# A helical minibinder against a CRP/FNR family regulator

The surface covered by the binder ran along a long target helix, where leucines and valines lay among charged residues, and spread onto neighboring strands, loops and shorter helices. The target was a CRP/FNR family cyclic AMP-dependent transcriptional regulator from Betaproteobacteria, and the binder was a two-helix protein of 66 residues.

Target sequence: MPNAASDCPSLDDAPLSTSLKKLAQRGQATRYAKGAVLITEGDVGDTLYLLLSGRLKVYGSSASQDREVVYGHCEPGDYVGEMGLDGGARSASVQALEPSWCVRIGRQALLDHLREEPEFALELLTKVIRRVRSATQGLKQLALNDVYGRLRAQLQQGAKPQSDGSLWIEPARTHKDWAAEIGCSREMVSRVMKDLERGGYLVVEPQGLRLLRPLPLRW

Starting binder: MDEGDELRELADFLFRYFSRLFRKHVFLIRLAARGSGNERTRSRLEKLYAAFEEFERVYRELRRRQ

Modelled complex:
């Protein structure tokens, strides 16, 4: 059996908080080759994986499209697998994108650590808040792209070239008017319009709307 | 045509995954917190609930238009 300990990163070399270093001492370091699947969605398991080096992908499978959906990545100093600690099925799959070293930490060791190290609970909550907020931004971007595509099509359909190279759209429409035309909420139109104005793509004028630059295919 | 279906499916996958993430972390924190009145933990839990409420609101808005 290869001596994995001789290649194992020091806990001091990984970007671990003090609490995570203490947690890591309760687990066992294990190496995973590129492409190794650490967690399969749907399996039962209660092992948490703390990444010391390498990079992991967190993903699910699309049943209807037979394709992967990437939820995010795990970098050194981060962990995955905590979602199985309630005894339920794994909520996502995890695969090594490169040779990776993880500390495997069992359910009881994690619970003991949480009870002994109150600061770890705060650290865990902070990470989860960050993950949820990042997911929210991802959904907002998806919603804007959908609304943007429909708005872009309407703007381009109505645009007339001007001698200065800009495009002119009339008559003037409120954001509510645009929302009705493309079948979305006024709030979403307002967000897209504000972003386009901030980016210098258009300007709203009293009699209409002027496109200053070609609208990007995607926002 | 496939783009709209792909966006909806991706949003559904994200919603299901992050809803599970939320529930399991609340479960874990409640399991570890021994009924303590720790204000820092309670404050962080309030922020987590608020973050998830915003996530859910954004998802519902996106899904309503699909």
């Amino acid at each position: 059996m290869p001596n994995a300990a001789s290649d194992c990163p020091s806990l001091d070399d990984a970007p671990l908080s003090t609490s995570l270093k203490k947690l890591a001492q309760r687990g066992q370091a294990t190496r995973y080759a590129k492409g190794a699947v650490l967690i399969t969605e749907g399996d039962v398991g209660d092992t948490l994986y703390l990444l010391l080096s390498g990079r992991l992908k967190v993903y699910g499978s699309s049943a209807s499209q037979d394709r992967e959906v990437v939820y995010g990545h795990c970098e050194p100093g981060d962990y995955v697998g905590e979602m199985g600690l309630d005894g339920g099925a794994r909520s996502a799959s995890v695969q090594a994108l490169e040779p990776s070293w993880c500390v495997r930490i069992g359910r009881q060791a994690l619970l003991d650590h949480l009870r002994e190290e109150p600061e770890f609970a705060l650290e865990l909550l902070t990470k989860v808040i960050r993950r949820v907020r990042s997911a929210t931004q991802g959904l907002k971007q998806l919603a804007l792209n959908d609304v943007y595509g429909r708005l872009r099509a309407q703007l381009q359909q109505g645009a007339k070239p001007q001698s200065d190279g800009s495009l002119w759209i009339e008559p003037a429409r409120t954001h509510k008017d645009w929302a009705a035309e493309i079948g979305c909420s006024r709030e979403m139109v307002s967000r897209v319009m504000k972003d386009l104005e901030r980016g210098g793509y258009l300007v709203v004028e009293p009699q209409g709307l002027r496109l200053l630059r070609p609208l990007p295919l995607r926002w | 045509m496939d783009e709209g279906d792909e966006l909806r499916e991706l949003a559904d996958f994200l919603f299901r995954y992050f809803s599970r993430l939320f529930r399991k972390h609340v479960f874990l924190i409640r399991l570890a917190a021994r009924g303590s009145g720790n204000e820092r933990t309670r404050s962080r839990l309030e922020k987590l609930y608020a973050a998830f409420e915003e996530f859910e609101r954004v998802y519902r808005e996106l899904r309503r238009r699909q």

All structures and outcomes here were computed, and none was tested experimentally. Each step made replacements in the reference, the best binder up to that point.

## 1. L14→F/Y17→I

In the binder's first helix, L14 lay against target Y71 and L139, and Y17 against target Y71, M83, S91 and A92. Replacing both gave a large predicted loss. The variant could not be placed reliably, leaving no contacts to interpret. Crowding by phenylalanine or removal of the tyrosine ring may have been responsible.

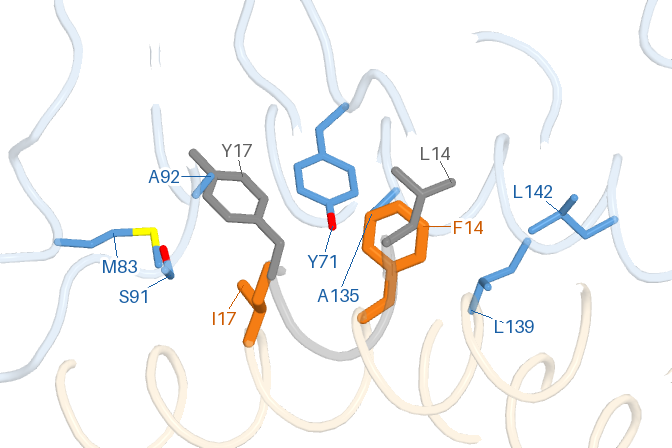
L14→F/Y17→I near target Y71, M83 and L139, with old side chains gray, new ones orange and target residues blue. Here and below, any dashes link polar atoms that lie close in one sampled model; the text follows the consensus of the predictions, so the two can differ.

## 2. E9→D

Binder E9, in the first helix, hydrogen-bonded to S64 and touched Q65 in a target loop. The replacement was predicted to impair binding severely. D9 made no lasting contact, and the hydrogen bond from binder H25 to target E82 also disappeared. Aspartate kept the charge but, being one carbon shorter, probably lacked the reach.

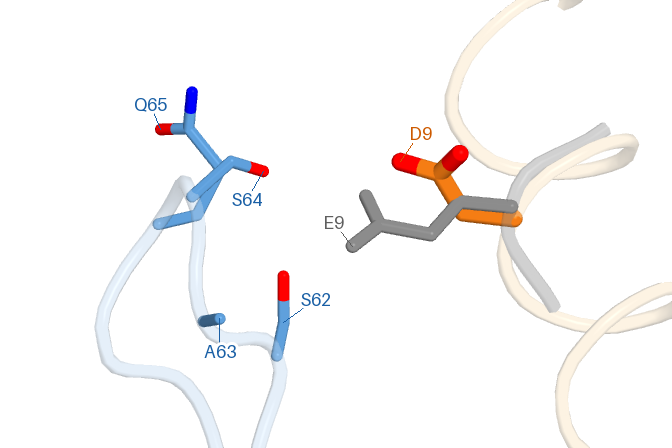
E9→D beside target S64 and Q65.

## 3. A32→V/V58→A

A32 in the first helix touched target L114, while V58 in the second met target T136, L139 and K140. This pair came out ahead in the prediction and became the reference.

V32 stayed on L114, and A58 kept L139 and K140 but left T136. Binder E54 lost its salt bridge to K140. Valine may have filled the space beside L114 better, or alanine may have let the second helix settle more comfortably; the effects were not separated.

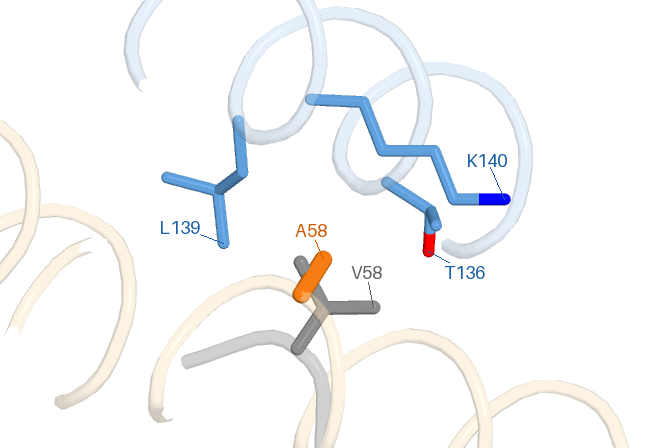
V58→A with target T136, L139 and K140.

## 4. A51→K

A51, midway along the second helix, only grazed target I129, V132, R133 and T136. With lysine there, the design fell far behind in the prediction. K51 put a positive charge near R133, and binder F18 and L21 lost contact with target R131 and V128, respectively. Repulsion plausibly contributed, as could the difficulty of fitting a long, charged side chain beside nonpolar residues.

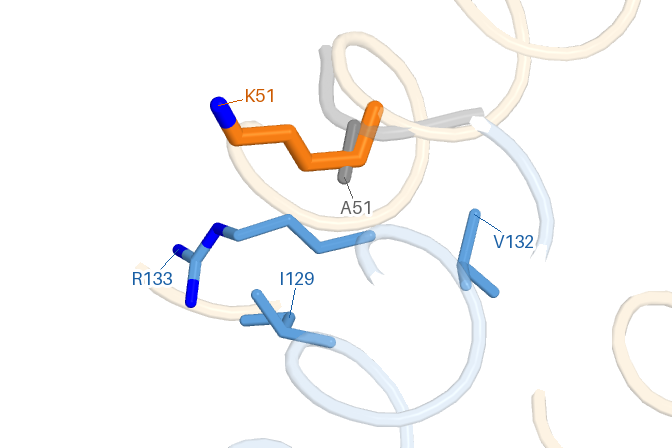
A51→K facing target I129, V132 and R133.

## 5. R44→A

R44 in the second helix rested on target L125 and I129 and hydrogen-bonded to target T126. Predicted binding was essentially unchanged, and the reference stood. A44 retained only the L125 contact. The arginine's other interactions apparently added little, perhaps because immobilizing a flexible side chain carries a cost.

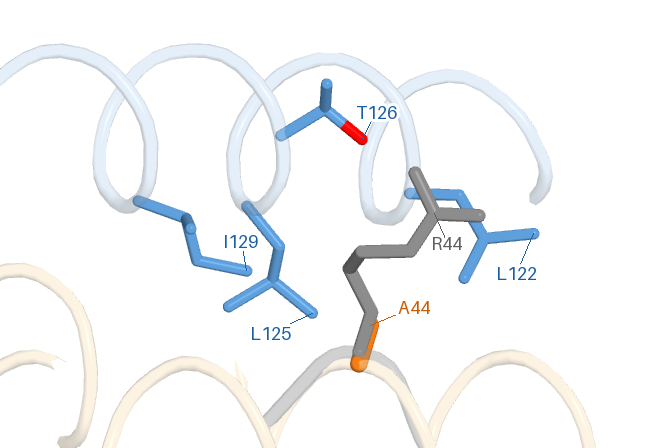
R44→A near target L125, T126 and I129.

## 6. F55→Y/E61→D

In the second helix, F55 sat among target V132, A135, T136 and L139, and E61 hydrogen-bonded to target S185. A large predicted loss followed.

Y55 kept the same neighbors, whereas D61 lost the hydrogen bond and merely brushed target M188. Binder L10 and L62 both left target L142. Burying a hydroxyl in a mostly nonpolar patch could have been costly, although the shorter acid may also have mattered.

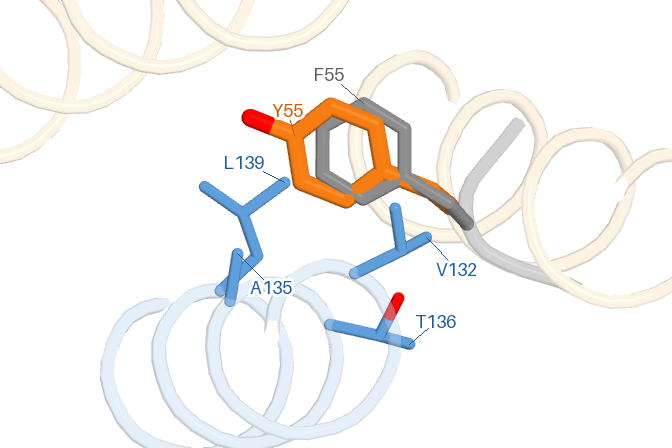
F55→Y among target V132, A135, T136 and L139.

## 7. L62→I

L62, late in the second helix, contacted target L142 and A143. Its isomer finished level in the prediction and was not kept. I62 touched target L139 and A143, and binder R65 gained contact with target R150, while other contacts lapsed, including that of binder L10 with L142. This patch seemed to accept different hydrophobic shapes.

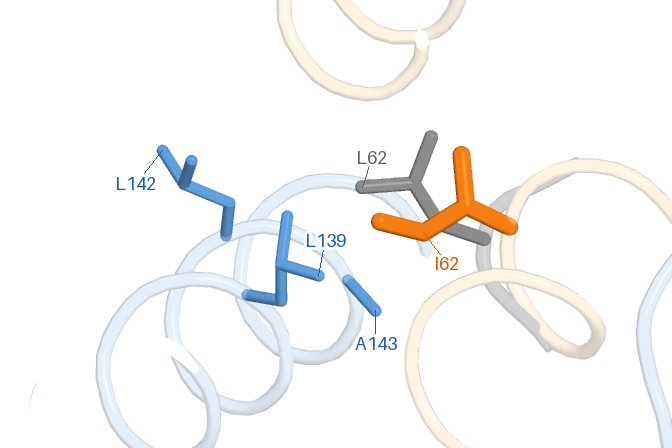
L62→I beside target L139, L142 and A143.

## 8. F18→M/F55→W

F18 in the first helix leaned on target R131 and A135, adjoining the patch from V132 to L139 covered by binder F55. Together the replacements were predicted to impair binding greatly. No dependable arrangement of the complex emerged, so contacts could not explain the result. Tryptophan may have been too bulky, or flexible methionine a poor substitute for a flat ring.

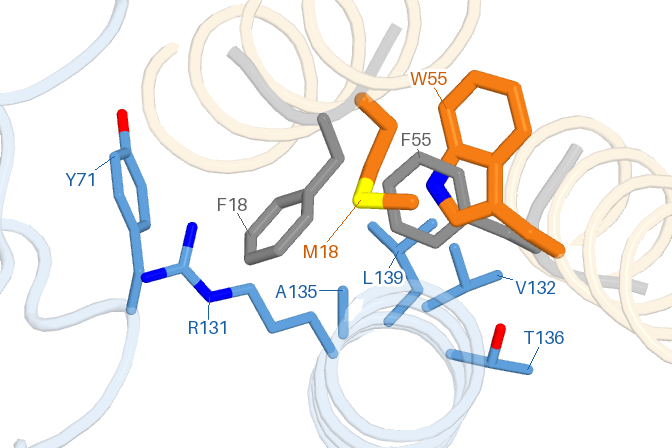
F18→M/F55→W around target R131, V132, A135 and L139.

## 9. L7→F/R20→Y

In the first helix, L7 touched target L142, and R20 skimmed target M83 and S91. The variant came out far behind in the prediction.

The binder shifted on the target. Y20 settled against S91, but F7 hardly reached L142, and the salt bridge from binder R8 to target D146 broke. A rigid ring at position 7 might have displaced the helix, though neither replacement was tried alone.

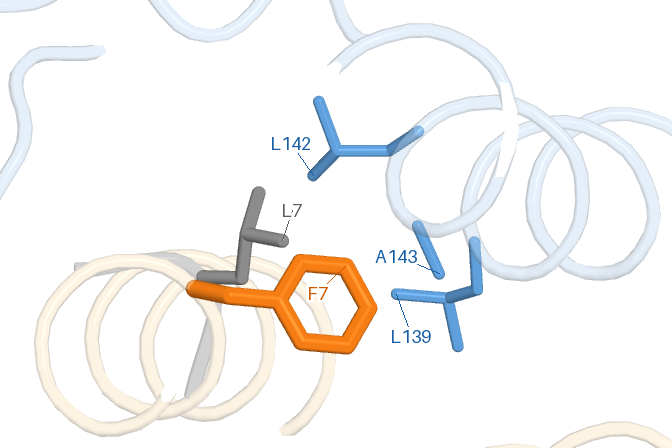
L7→F near target L139, L142 and A143, with the old binder superimposed on the new pose.

## 10. F13→S

F13 in the first helix spread over target S61, S62, V69 and Y71. Serine brought a predicted gain and joined V32 and A58 in the reference.

S13 touched only V69, and binder R8 lost its salt bridge to target D146, so the contacts alone did not explain the gain. A small polar side chain may have suited this strand and loop edge better than a bulky ring.

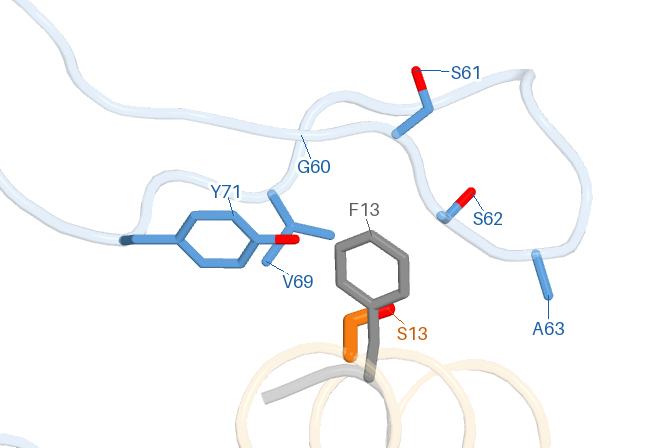
F13→S beside target S61, S62, V69 and Y71.

## 11. L21→K/L45→H

L21 in the first helix nestled against target M83 and V128, and L45 in the second against target L125. The predicted loss was large.

K21 traded its hydrophobic contacts for a salt bridge with target E82, but also approached the target's positive R131. H45 stayed on L125, while neighboring binder R44 lost some contacts. The salt bridge probably could not repay the cost of putting polar groups on nonpolar surface, a cost either replacement could have carried.

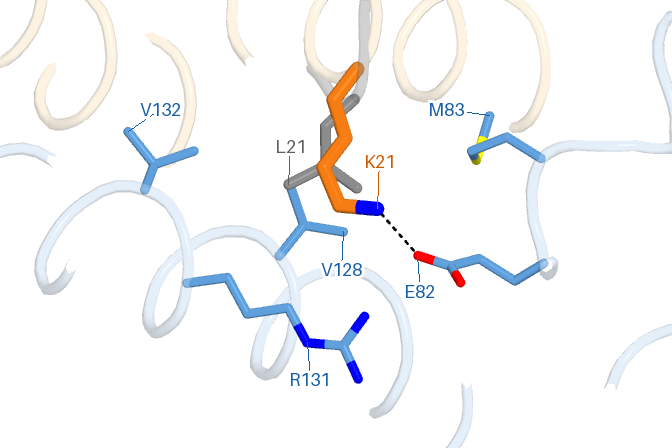
L21→K among target E82, M83, V128 and R131.

## 12. F27→Y/R64→Q

F27 in the first helix and R64 in the second touched target loop residues D86 and S185, respectively. The prediction hardly moved, and neither replacement was kept. Y27 remained on D86, Q64 found no stable partner, and binder E61 lost its contacts with target S185 and M188. These peripheral positions appeared tolerant.

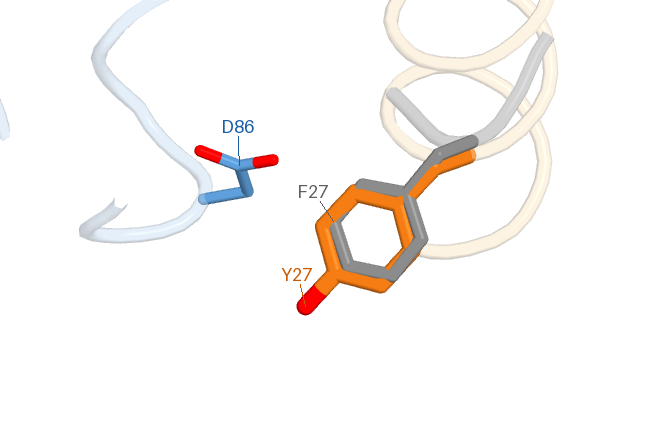
F27→Y next to target D86.

## 13. A51→E/Y59→L

Both second-helix residues made only glancing contact, A51 around target V132 and R133, and Y59 with target L139. The pair was predicted to impair binding sharply.

Yet E51 formed a salt bridge with R133, L59 lay against L139, and binder E54 regained its bridge to target K140. Binder R44 lost its hydrogen bond to the backbone of target L122. These contacts explained the outcome poorly. Taken with step 4, it suggested that position 51 disfavored long side chains of either charge, although Y59→L could have contributed.

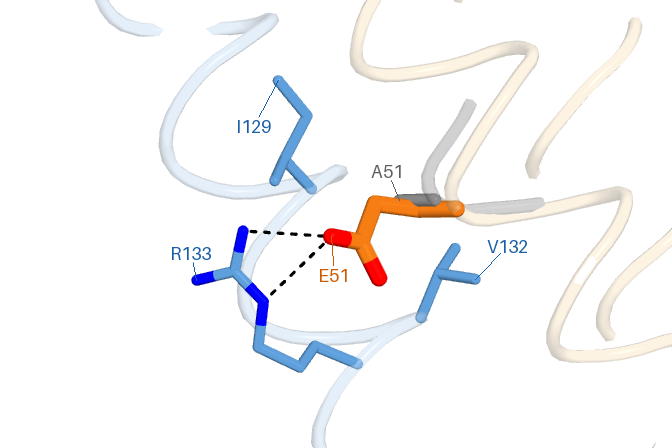
A51→E facing target I129, V132 and R133.

## 14. R20→F/L62→F

Binder R20 lay at the fringe of target M83 and S91, and binder L62 rested on target L142 and A143. Predicted binding stayed about the same, leaving the reference in place. F20 met S91 and F62 kept leucine's partners, while binder E61 lost its hydrogen bond to target S185. Tolerance of a ring at position 20 hinted that L7→F was the more damaging part of step 9.

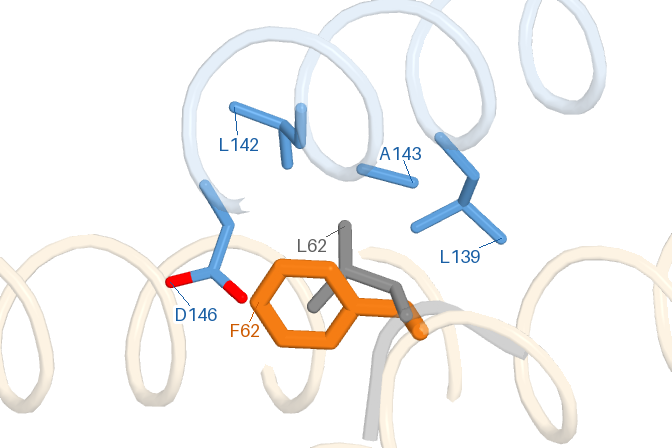
L62→F near target L142, A143 and D146.

## 15. L62→I/R65→I

Near the binder's C terminus, L62 touched target L142 and A143, and R65 sat close to the like-charged target R150. This variant drew level in the prediction and was not adopted.

I62 again met target L139 and A143. I65 contacted target A143, D146 and C184, and its backbone hydrogen-bonded to R150. The better-looking chemistry perhaps counted for little because helix ends tend to fray.

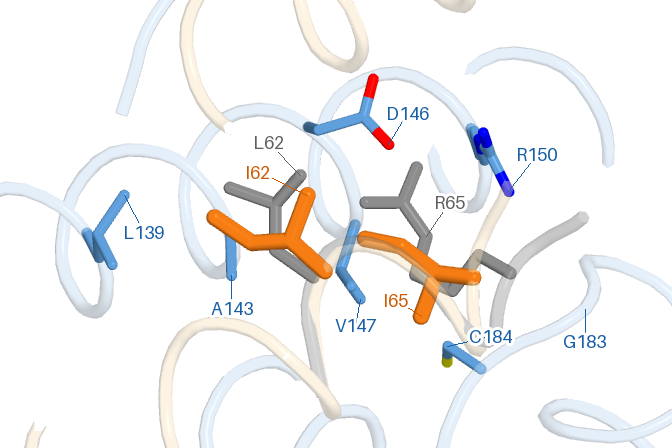
L62→I/R65→I with target L139, A143, D146, R150 and C184.

## The resulting design and the target's preferences

The best design was the reference from step 10, carrying F13→S/A32→V/V58→A. It came out far ahead of the start in the prediction, with a confidently modelled interface.

Final binder: MDEGDELRELADSLFRYFSRLFRKHVFLIRLVARGSGNERTRSRLEKLYAAFEEFERAYRELRRRQ

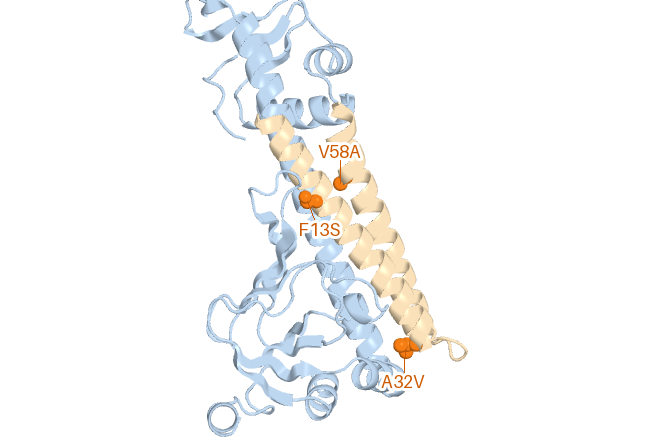
The whole final complex, with the target pale blue, the binder pale orange and the side chains from F13→S/A32→V/V58→A as orange spheres.

The predictions favored a hydrophobic binder face along the target's long helix, built from L7, L10, F18, L21, I29, L45, L48 and F55, with binder L14 and Y17 covering target Y71. Position 9 needed glutamate's reach toward target S64, and binder K24 and H25 made polar contacts with target D86 and E82. Small side chains were favored at 13 and 51, as was alanine at 58 when paired with valine at 32. Position 62 accepted several hydrophobic shapes, and 20, 27, 44, 64 and 65 each tolerated a replacement.

The predictions argued against shortening E9 or placing a long, charged residue at 51. Less certainly, because the replacements came in pairs, they also disfavored rings at 7 and 14, removing the rings at 17 and 18, enlarging F55, and polar residues at 21 and 45.